# An antibody Fv against a biotin-requiring enzyme

The target is a biotin-requiring enzyme from Eubacteriales, or possibly one domain of it: MKTYKITVNGKVYEVTVEEASANETASVKAAPAAPVSSGSSADEKIEAPIQGTILSMKVQAGSVVKKGQILAILEAMKLENEIVSPFDGTVSSVSAKDGQVVDSGALLLTIAAK

The starting binder is an antibody Fv: VH: QVQLVQSGAEVKKPGSSVKVSCKASGGTLDFYRISWVRQAPGQGLEWMGWIIRFYGMINYAQKFQGRVIITADESSNTAYMELNSLKSEDTAVYYCAKGGPGDNNPGDDGGSDNLAIWGQGTMVTVSS VL: DIVLTQTPLSLPVSLGDQASISCRSSQSLLHSNGNTYLHWYLQKPGQSPKLLIYKVSNRASGVPDRFSGSGSGTDFTLKISRVEAEDLGVYFCSQSLDHTSITFGAGTKLELK

The predicted pose of the binder on its target:
């Protein structure tokens, strides 16, 4: 069990992450903290293009998406930026949350491309 | 690994324009930040701007606003920097450089906010 | 624009020496996401710049562990524990806190005595 400090909208939170045996019970609730990396060579990462704040995630695991579909809204430089899908596919995991402050390159979600 | 290959050296007269190309191989440039940085002879580095073609995101350094145009072409996997109204002080080596989505893999070096991969540079000489 | 001031501008060394280069920012480079956006580049003679250190202290791929970065807020240091001939060149610090205004220090030339 590990404790981390996370900044959300300028506020610091302490969170505790449970490790390890989630894999044995993962059939019940696998998605939240450890994105499924099935098809590891086929899944495409969607990463934040710039640092900023995730205002909203527009998709969830299992969402079918088309090229150009809005996946998330990222606020940077006081502007809302639409993060769109580069291809058709199915969202395999979602790592980012509404209100999350991210670095450029932070993983937002993965897509199993069609 | 992505590699960046730039167009050849150019000699220009004052008042003309130059357009430098930067072709990516080993990956598409569409989703990466492509930055342009110049270096006058014997001088330091000066950022000019960047583009992320897929998201339509473009930023120019204030010094170059109105004189620089940065574009990218998906079909040729090539970024371009055009500098207009050239003066002798624009004599420099012009570099393109890739930042990229940062997943902290050894080849990507910590995200798109740095300049991890550089082209070879293009010498532009402006003389009358 | 955020101004980066490097000192010294020239640093003569003997091979095997320790070297230390300072970069001072006109304002904090700490982002609300907890990262500090200060980077170091080396430009060897006749070559393109090469990333050495990103976000203060992370060595880029292939950079020897004799290179280390440190600092916080506005004051940053690059150290080379034992200078080798391949380390000679010009070192630049750079900041990318606001990606609409990226700036570089003036450079520090690491050269033999």
């Amino acid at each position: 069990m590990k404790t981390y400090k996370i900044t959300v909208n300028g506020k610091v939170y302490e969170v505790t992450v449970e490790e390890a045996s989630a894999n044995e019970t993962a059939s019940v609730k696998a998605a939240p903290a450890a994105p499924v990396s099935s098809g590891s060579s086929a899944d495409e990462k969607i990463e934040a293009p710039i640092q900023g704040t995730i205002l909203s995630m527009k998709v969830q695991a299992g969402s079918v998406v088309k090229k150009g579909q809005i996946l998330a809204i990222l606020e940077a430089m006081k502007l809302e930026n639409e993060i769109v899908s580069p291809f058709d596919g199915t969202v395999s995991s979602v790592s980012a949350k509404d209100g999350q402050v991210v670095d450029s390159g932070a993983l937002l979600l993965t897509i199993a491309a069609k | 690994q992505v590699q960046l290959v730039q167009s050849g050296a150019e000699v220009k007269k004052p008042g003309s324009s130059v357009k430098v190309s930067c072709k990516a191989s080993g990956g598409t440039l569409d989703f990466y930040r492509i930055s342009w940085v110049r270096q006058a002879p014997g001088q330091g580095l000066e950022w000019m701007g960047w583009i992320i073609r897929f998201y339509g995101m473009i930023n120019y350094a204030q010094k170059f606003q109105g004189r620089v145009i940065i574009t990218a072409d998906e079909s040729s996997n090539t970024a371009y920097m055009e500098l207009n109204s050239l003066k002798s002080e624009d004599t420099a080596v012009y570099y393109c450089a890739k930042g990229g989505p940062g997943d902290n893999n050894p080849g990507d070096d910590g995200g798109s906010d740095n300049l991890a991969i550089w082209g070879q540079g293009t010498m532009v000489t402006v003389s009358s | 624009d955020i101004v980066l001031t490097q000192t010294p501008l020239s640093l003569p060394v003997s091979l095997g020496d320790q070297a230390s280069i300072s970069c001072r920012s006109s304002q904090s480079l700490l982002h609300s996401n907890g990262n500090t956006y200060l980077h170091w580049y080396l430009q060897k003679p006749g070559q393109s710049p090469k990333l050495l250190i990103y976000k203060v202290s992370n060595r880029a791929s292939g950079v020897p562990d004799r290179f280390s970065g440190s600092g916080s807020g506005t004051d940053f240091t690059l150290k080379i524990s034992r200078v080798e001939a391949e380390d000679l060149g010009v070192y630049f610090c750079s900041q990318s806190l606001d990606h609409t205004s990226i700036t570089f220090g003036a450079g520090t030339k690491l050269e033999l005595k």

Binder residues are marked HC for the heavy chain and LC for the light chain, and are numbered sequentially along each chain, not by an antibody scheme. All structures and binding outcomes here are computed predictions, and none comes from an assay.

The site has a largely nonpolar side and a more polar one. In the starting design, CDR-H2 lies over target Pro49, Ile50 and the stretch from Ile83 to Pro86. The light chain surrounds target Gln51 and Asp103, while CDR-H3 forms hydrogen bonds with target Ser104 and the backbone of target Pro49.

## The polar center and the CDR-H2 patch

Trial 1 makes the edits LC Y37F + LC S96T. LC Tyr37 rests against target Gln51 and Asp103 and hydrogen-bonds to the latter, while LC Ser96 bonds to target Gln51 through its backbone. Predicted binding is much weaker, and the starting design stays. The variant cannot be placed reliably on the target. Phenylalanine lacks a hydroxyl to offer the carboxylate, which is a plausible cause, though the branched threonine may also contribute.

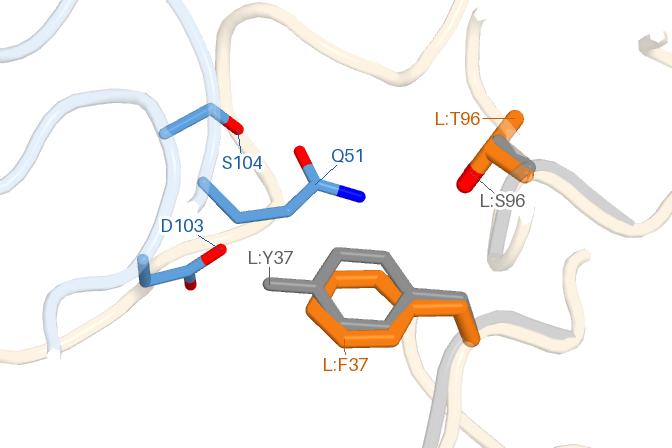
LC Y37F + LC S96T are laid onto the earlier pose near target Gln51, Asp103 and Ser104, with old side chains gray, new ones orange and target residues blue. The close-ups each come from a single predicted structure, whose polar contacts are dashed; only those that persist from model to model count as bonds in the text.

Trial 2 tests HC F54Y, where the phenylalanine lies against target Val84, Ser85 and Pro86. The edit is predicted to be strongly deleterious and is dropped. No dependable binding geometry emerges. Since only a hydroxyl is added, the ring tip probably has little room, or no partner for a polar group.

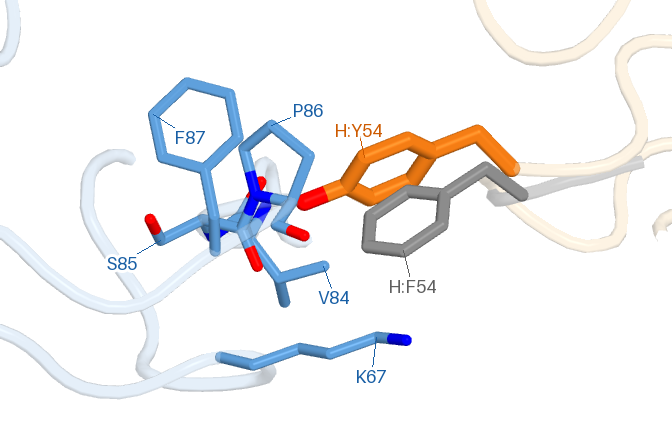
HC F54Y is overlaid on the earlier pose beside target Val84, Ser85, Pro86 and Phe87.

Trial 3 combines HC I52S + HC D103N. HC Ile52 only grazes target Pro49, and HC Asp103 has no persistent contact with the target. By the model, this variant is far less likely to bind, so it is set aside. Its placement is uncertain, and the sparse original contacts do not explain the loss. Either residue might help hold its loop in shape.

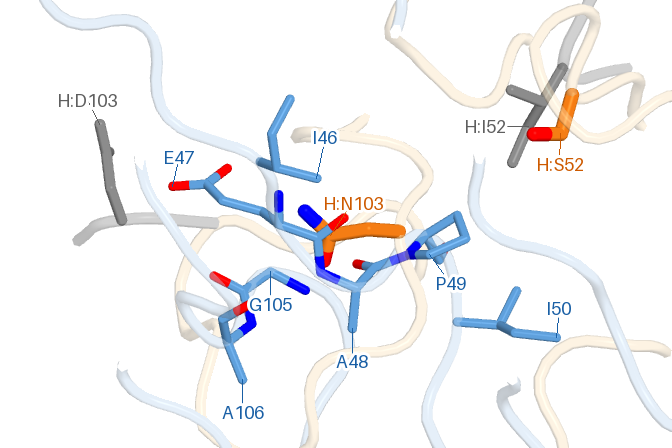
HC I52S + HC D103N appear on the earlier pose with target Ile46 through Ile50, Gly105 and Ala106.

Trial 4 introduces LC S96D + LC L97M, at two residues whose backbones both hydrogen-bond to target Gln51. The pair is predicted to be about neutral, and the starting design remains the best design so far. LC Met97 keeps its bond, as a main-chain contact can, but LC Asp96 only brushes target Gln51. As the binder shifts, HC Trp50 reaches target Met77 and LC Tyr37 gains a hydrogen bond to target Gln51. Meanwhile HC Tyr55, LC His31 and LC Asn33 lose packing against target Val84, Gln51 and Val102, respectively. The gains and losses appear to cancel.

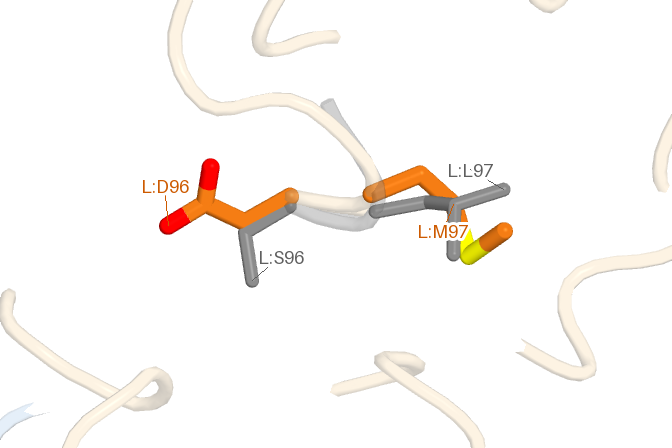
LC S96D + LC L97M are shown with the old binder laid onto the new pose.

Trial 5 pairs HC F54L + LC K55N, replacing the ring that covers target Val84 through Pro86 and the lysine that forms a salt bridge with target Asp103. The edits are predicted to destabilize the complex and are not kept. The new contacts cannot be read with confidence. Leucine offers less flat surface and asparagine has no charge, so either edit could be responsible.

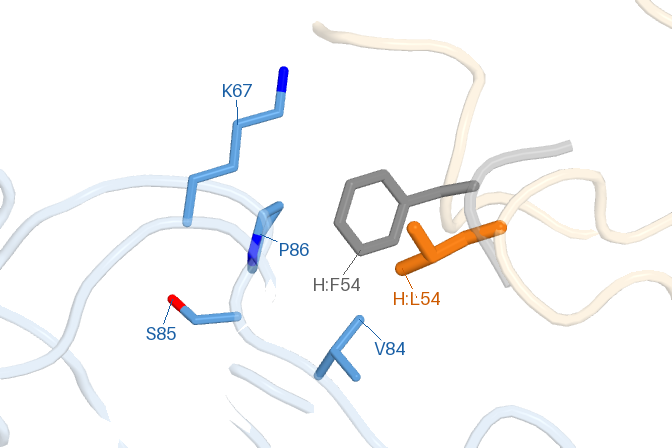
HC F54L is shown beside target Lys67, Val84, Ser85 and Pro86.

## CDR-L1 and the neighboring loops

Trial 6 brings in HC P101Y + LC S32Y. HC Pro101 has only marginal contact with target Glu47, as does LC Ser32 with target Val101. Predicted binding is stronger, and this variant becomes the best design so far. In a shifted pose, HC Tyr101 lies against target Glu47, while LC Tyr32 covers target Gly52 and Val101 and hydrogen-bonds to target Thr53. The larger side chains probably fill unused space, with the glycine leaving backbone exposed for a ring to rest on. Neither edit can be credited alone.

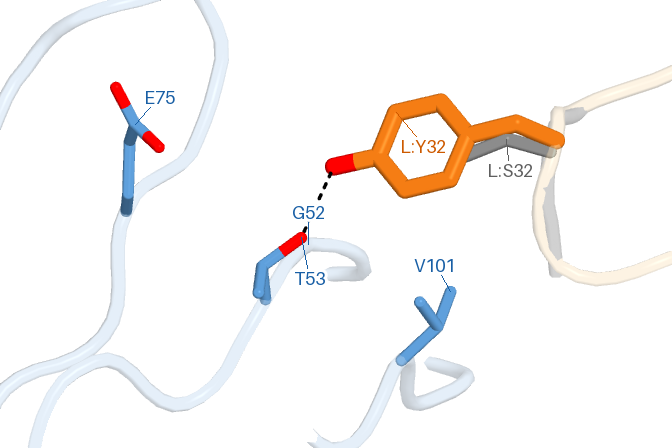
LC S32Y is shown with target Gly52, Thr53, Glu75 and Val101, the old binder laid onto the new pose.

Trial 7 applies LC N35R to this design, in which the asparagine is only just in contact with target Asp103. The model makes the variant far less likely to bind, and the asparagine stays. No well-defined complex results. Although arginine complements the target's charge, it may be too long for a space shared with LC Tyr37 and LC Lys55.

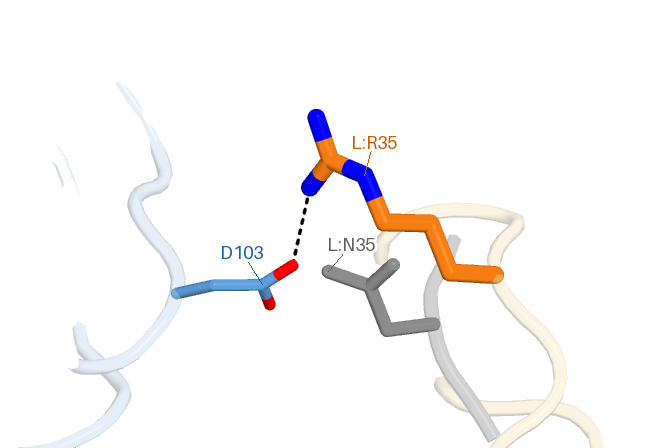
LC N35R is shown next to target Asp103.

Trial 8 makes HC Y101R + LC S96Y. HC Tyr101 leans on target Glu47, and the backbone of LC Ser96 bonds to target Gln51. The pair is predicted to be highly deleterious and is discarded. With no trustworthy geometry, the cause is open. A tyrosine could crowd the approach to target Gln51, or the arginine could give up ring packing without gaining a salt bridge.

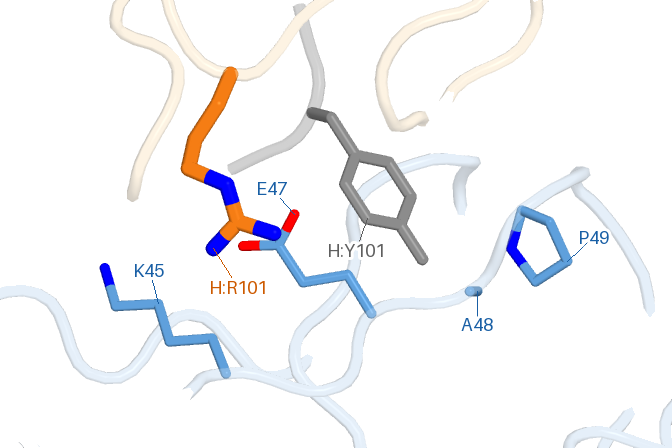
HC Y101R is laid onto the earlier pose near target Lys45, Glu47, Ala48 and Pro49.

Trial 9 tests LC Y32V + LC Y37Q. The first tyrosine contacts target Gly52, Thr53 and Val101, and the second target Gln51 and Asp103. Predicted binding is far weaker, so both tyrosines remain. The binder's position is unresolved. Valine is probably too short to replace the ring, and glutamine, though able to hydrogen-bond, lacks its rigid surface.

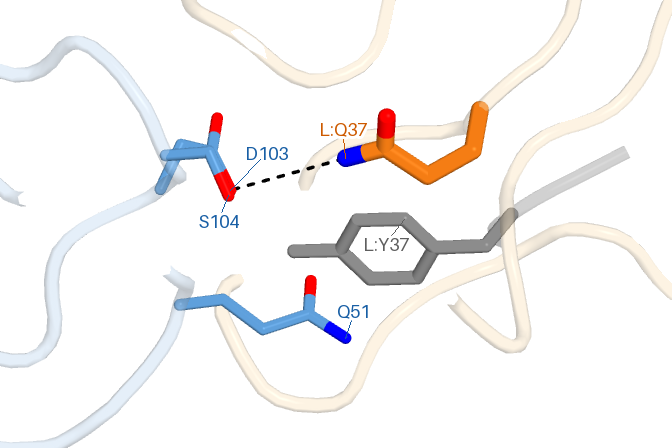
LC Y37Q is shown with target Gln51, Asp103 and Ser104.

Trial 10 combines HC D113H + LC N33W. HC Asp113 hydrogen-bonds to target Ser104 but sits near the like charge of target Asp103. LC Asn33 touches target Val101 and bonds to the backbone of target Val102. The edits are predicted to destabilize the complex greatly and are left behind. No reliable pose is found. Any relief of charge repulsion may be outweighed by lost hydrogen bonds or by the bulk of tryptophan.

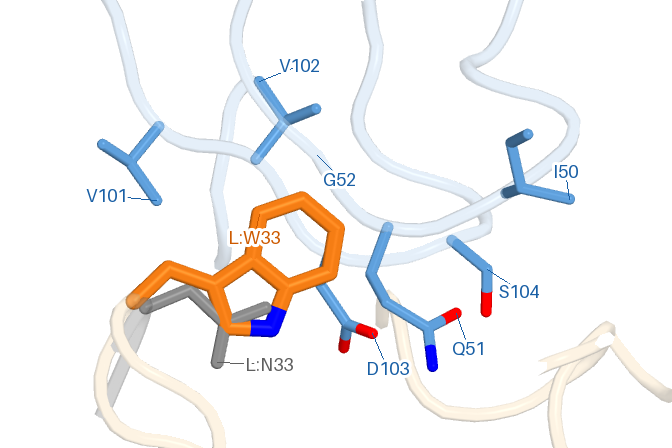
LC N33W is overlaid on the earlier pose among target Gln51, Val101, Val102 and Asp103.

Trial 11 makes the single edit LC Y37R, at the tyrosine that spans target Gln51 and Asp103. The variant is much less likely to bind, by the model, and is not carried forward. Its contacts are uncertain. A positive charge apparently cannot substitute for a ring that both packs and positions a hydroxyl, a reading consistent with the phenylalanine and glutamine variants.

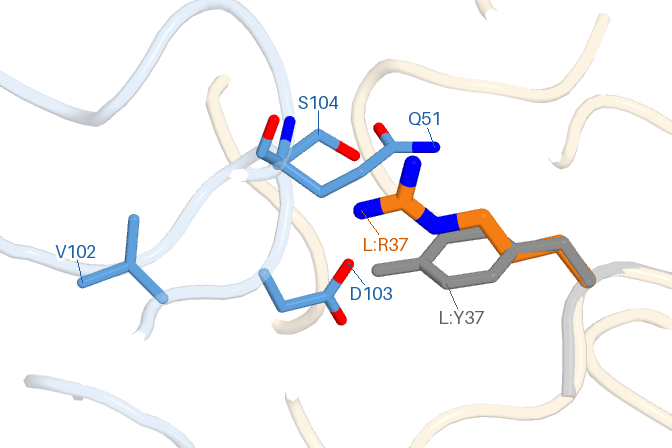
LC Y37R appears on the earlier pose with target Gln51, Val102, Asp103 and Ser104.

## The heavy-chain loops

Trial 12 tests HC S112G. The serine's side chain hydrogen-bonds to the backbone of target Pro49, and its own backbone bonds to target Ser104. The edit is predicted to be beneficial and joins the best design so far. Glycine loses the first bond and keeps the second. Elsewhere, HC Phe54 gains contact with target Phe87, and LC Tyr32 adds a bond to the backbone of target Thr53. A smaller, more flexible residue may let the rest of the interface settle closer.

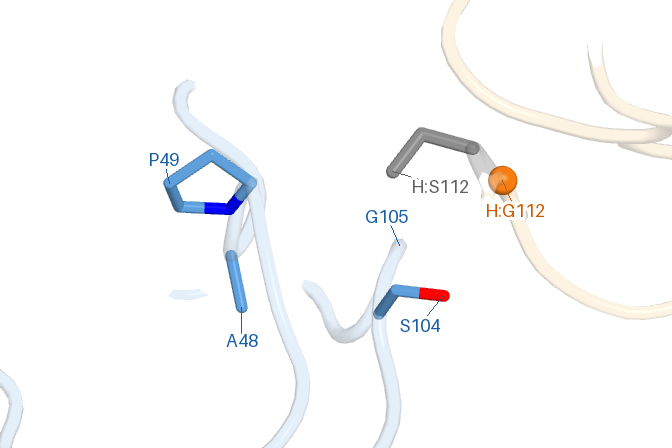
HC S112G is shown with target Ala48, Pro49, Ser104 and Gly105.

Trial 13 introduces HC F31K. This phenylalanine began against target Pro86, but now merely skims target Glu44. The edit is predicted to stabilize the complex and is kept. The pose shifts, and the lysine lies along target Glu44, forms a salt bridge with it and hydrogen-bonds to the backbone of target Lys45. A flexible cation likely suits this acidic edge better than an underused ring.

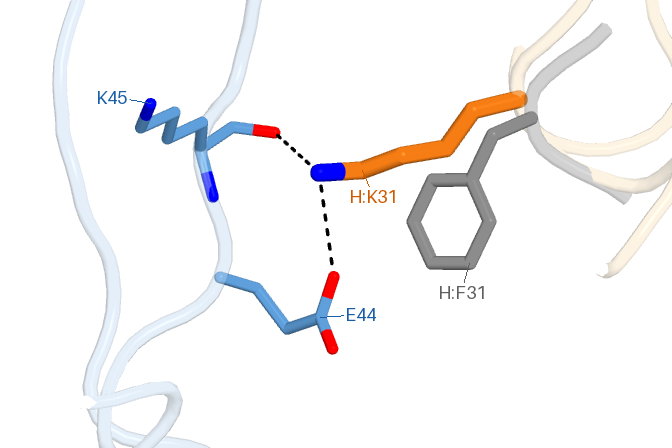
HC F31K is shown beside target Glu44 and Lys45, the old binder laid onto the new pose.

Trial 14 makes HC G56T + HC Y101F. At this point HC Gly56 shares a backbone-to-backbone hydrogen bond with target Thr7, and HC Tyr101 sits against target Gly105. Predicted binding is stronger, and both edits are adopted. The binder shifts again, leaving HC Thr56 without a lasting target contact and HC Phe101 still on target Gly105. The tyrosine hydroxyl seems dispensable, but these contacts neither explain the gain nor assign it to one edit.

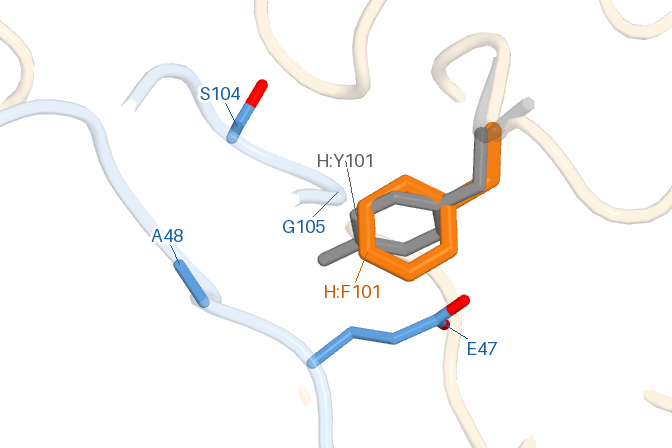
HC Y101F is shown with target Glu47, Ala48, Ser104 and Gly105, the old binder laid onto the new pose.

## The whole interface

The best design overall carries HC F31K + HC G56T + HC P101F + HC S112G + LC S32Y, and its predicted binding is far stronger than that of the starting design, with a confidently modelled interface.

Its sequence is: VH: QVQLVQSGAEVKKPGSSVKVSCKASGGTLDKYRISWVRQAPGQGLEWMGWIIRFYTMINYAQKFQGRVIITADESSNTAYMELNSLKSEDTAVYYCAKGGFGDNNPGDDGGGDNLAIWGQGTMVTVSS VL: DIVLTQTPLSLPVSLGDQASISCRSSQSLLHYNGNTYLHWYLQKPGQSPKLLIYKVSNRASGVPDRFSGSGSGTDFTLKISRVEAEDLGVYFCSQSLDHTSITFGAGTKLELK

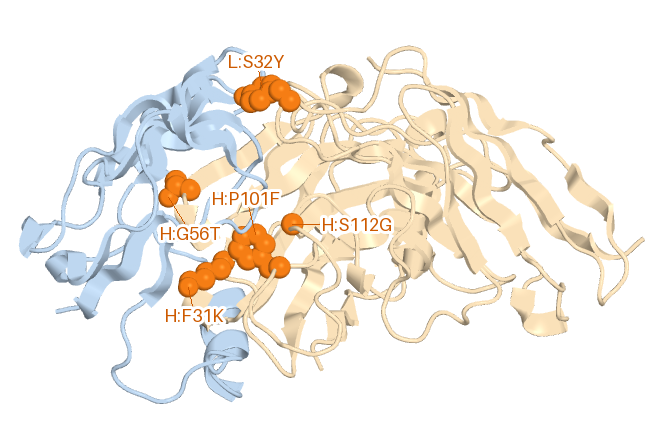
The final complex is shown with the target pale blue, the binder pale orange and the side chains that differ from the start as orange spheres.

The predictions favor a closely fitted polar network around target Gln51 and Asp103. Tyrosine at LC 37 meets both, LC Asn35 and LC Lys55 engage the carboxylate, and the backbone of LC 96 and 97 holds the glutamine. Nearby, LC Asn33 bonds to the backbone of target Val102. On the nonpolar side, HC Trp50, Ile52, Tyr55 and Met57 together cover target Pro49 and Ile50, and phenylalanine is favored at HC 54, against target Pro86 and Phe87.

Around this core, the predictions favor lysine at HC 31 facing target Glu44 and glycine at HC 112. They also favor aromatic rings at LC 32 and HC 101, which were introduced together. They argue most directly against a hydroxyl on the HC 54 ring and against arginine at LC 35 or LC 37, where fit appears to matter more than complementary charge. Bulky aromatics at LC 33 and LC 96 also look unfavorable, although that evidence comes only from paired edits.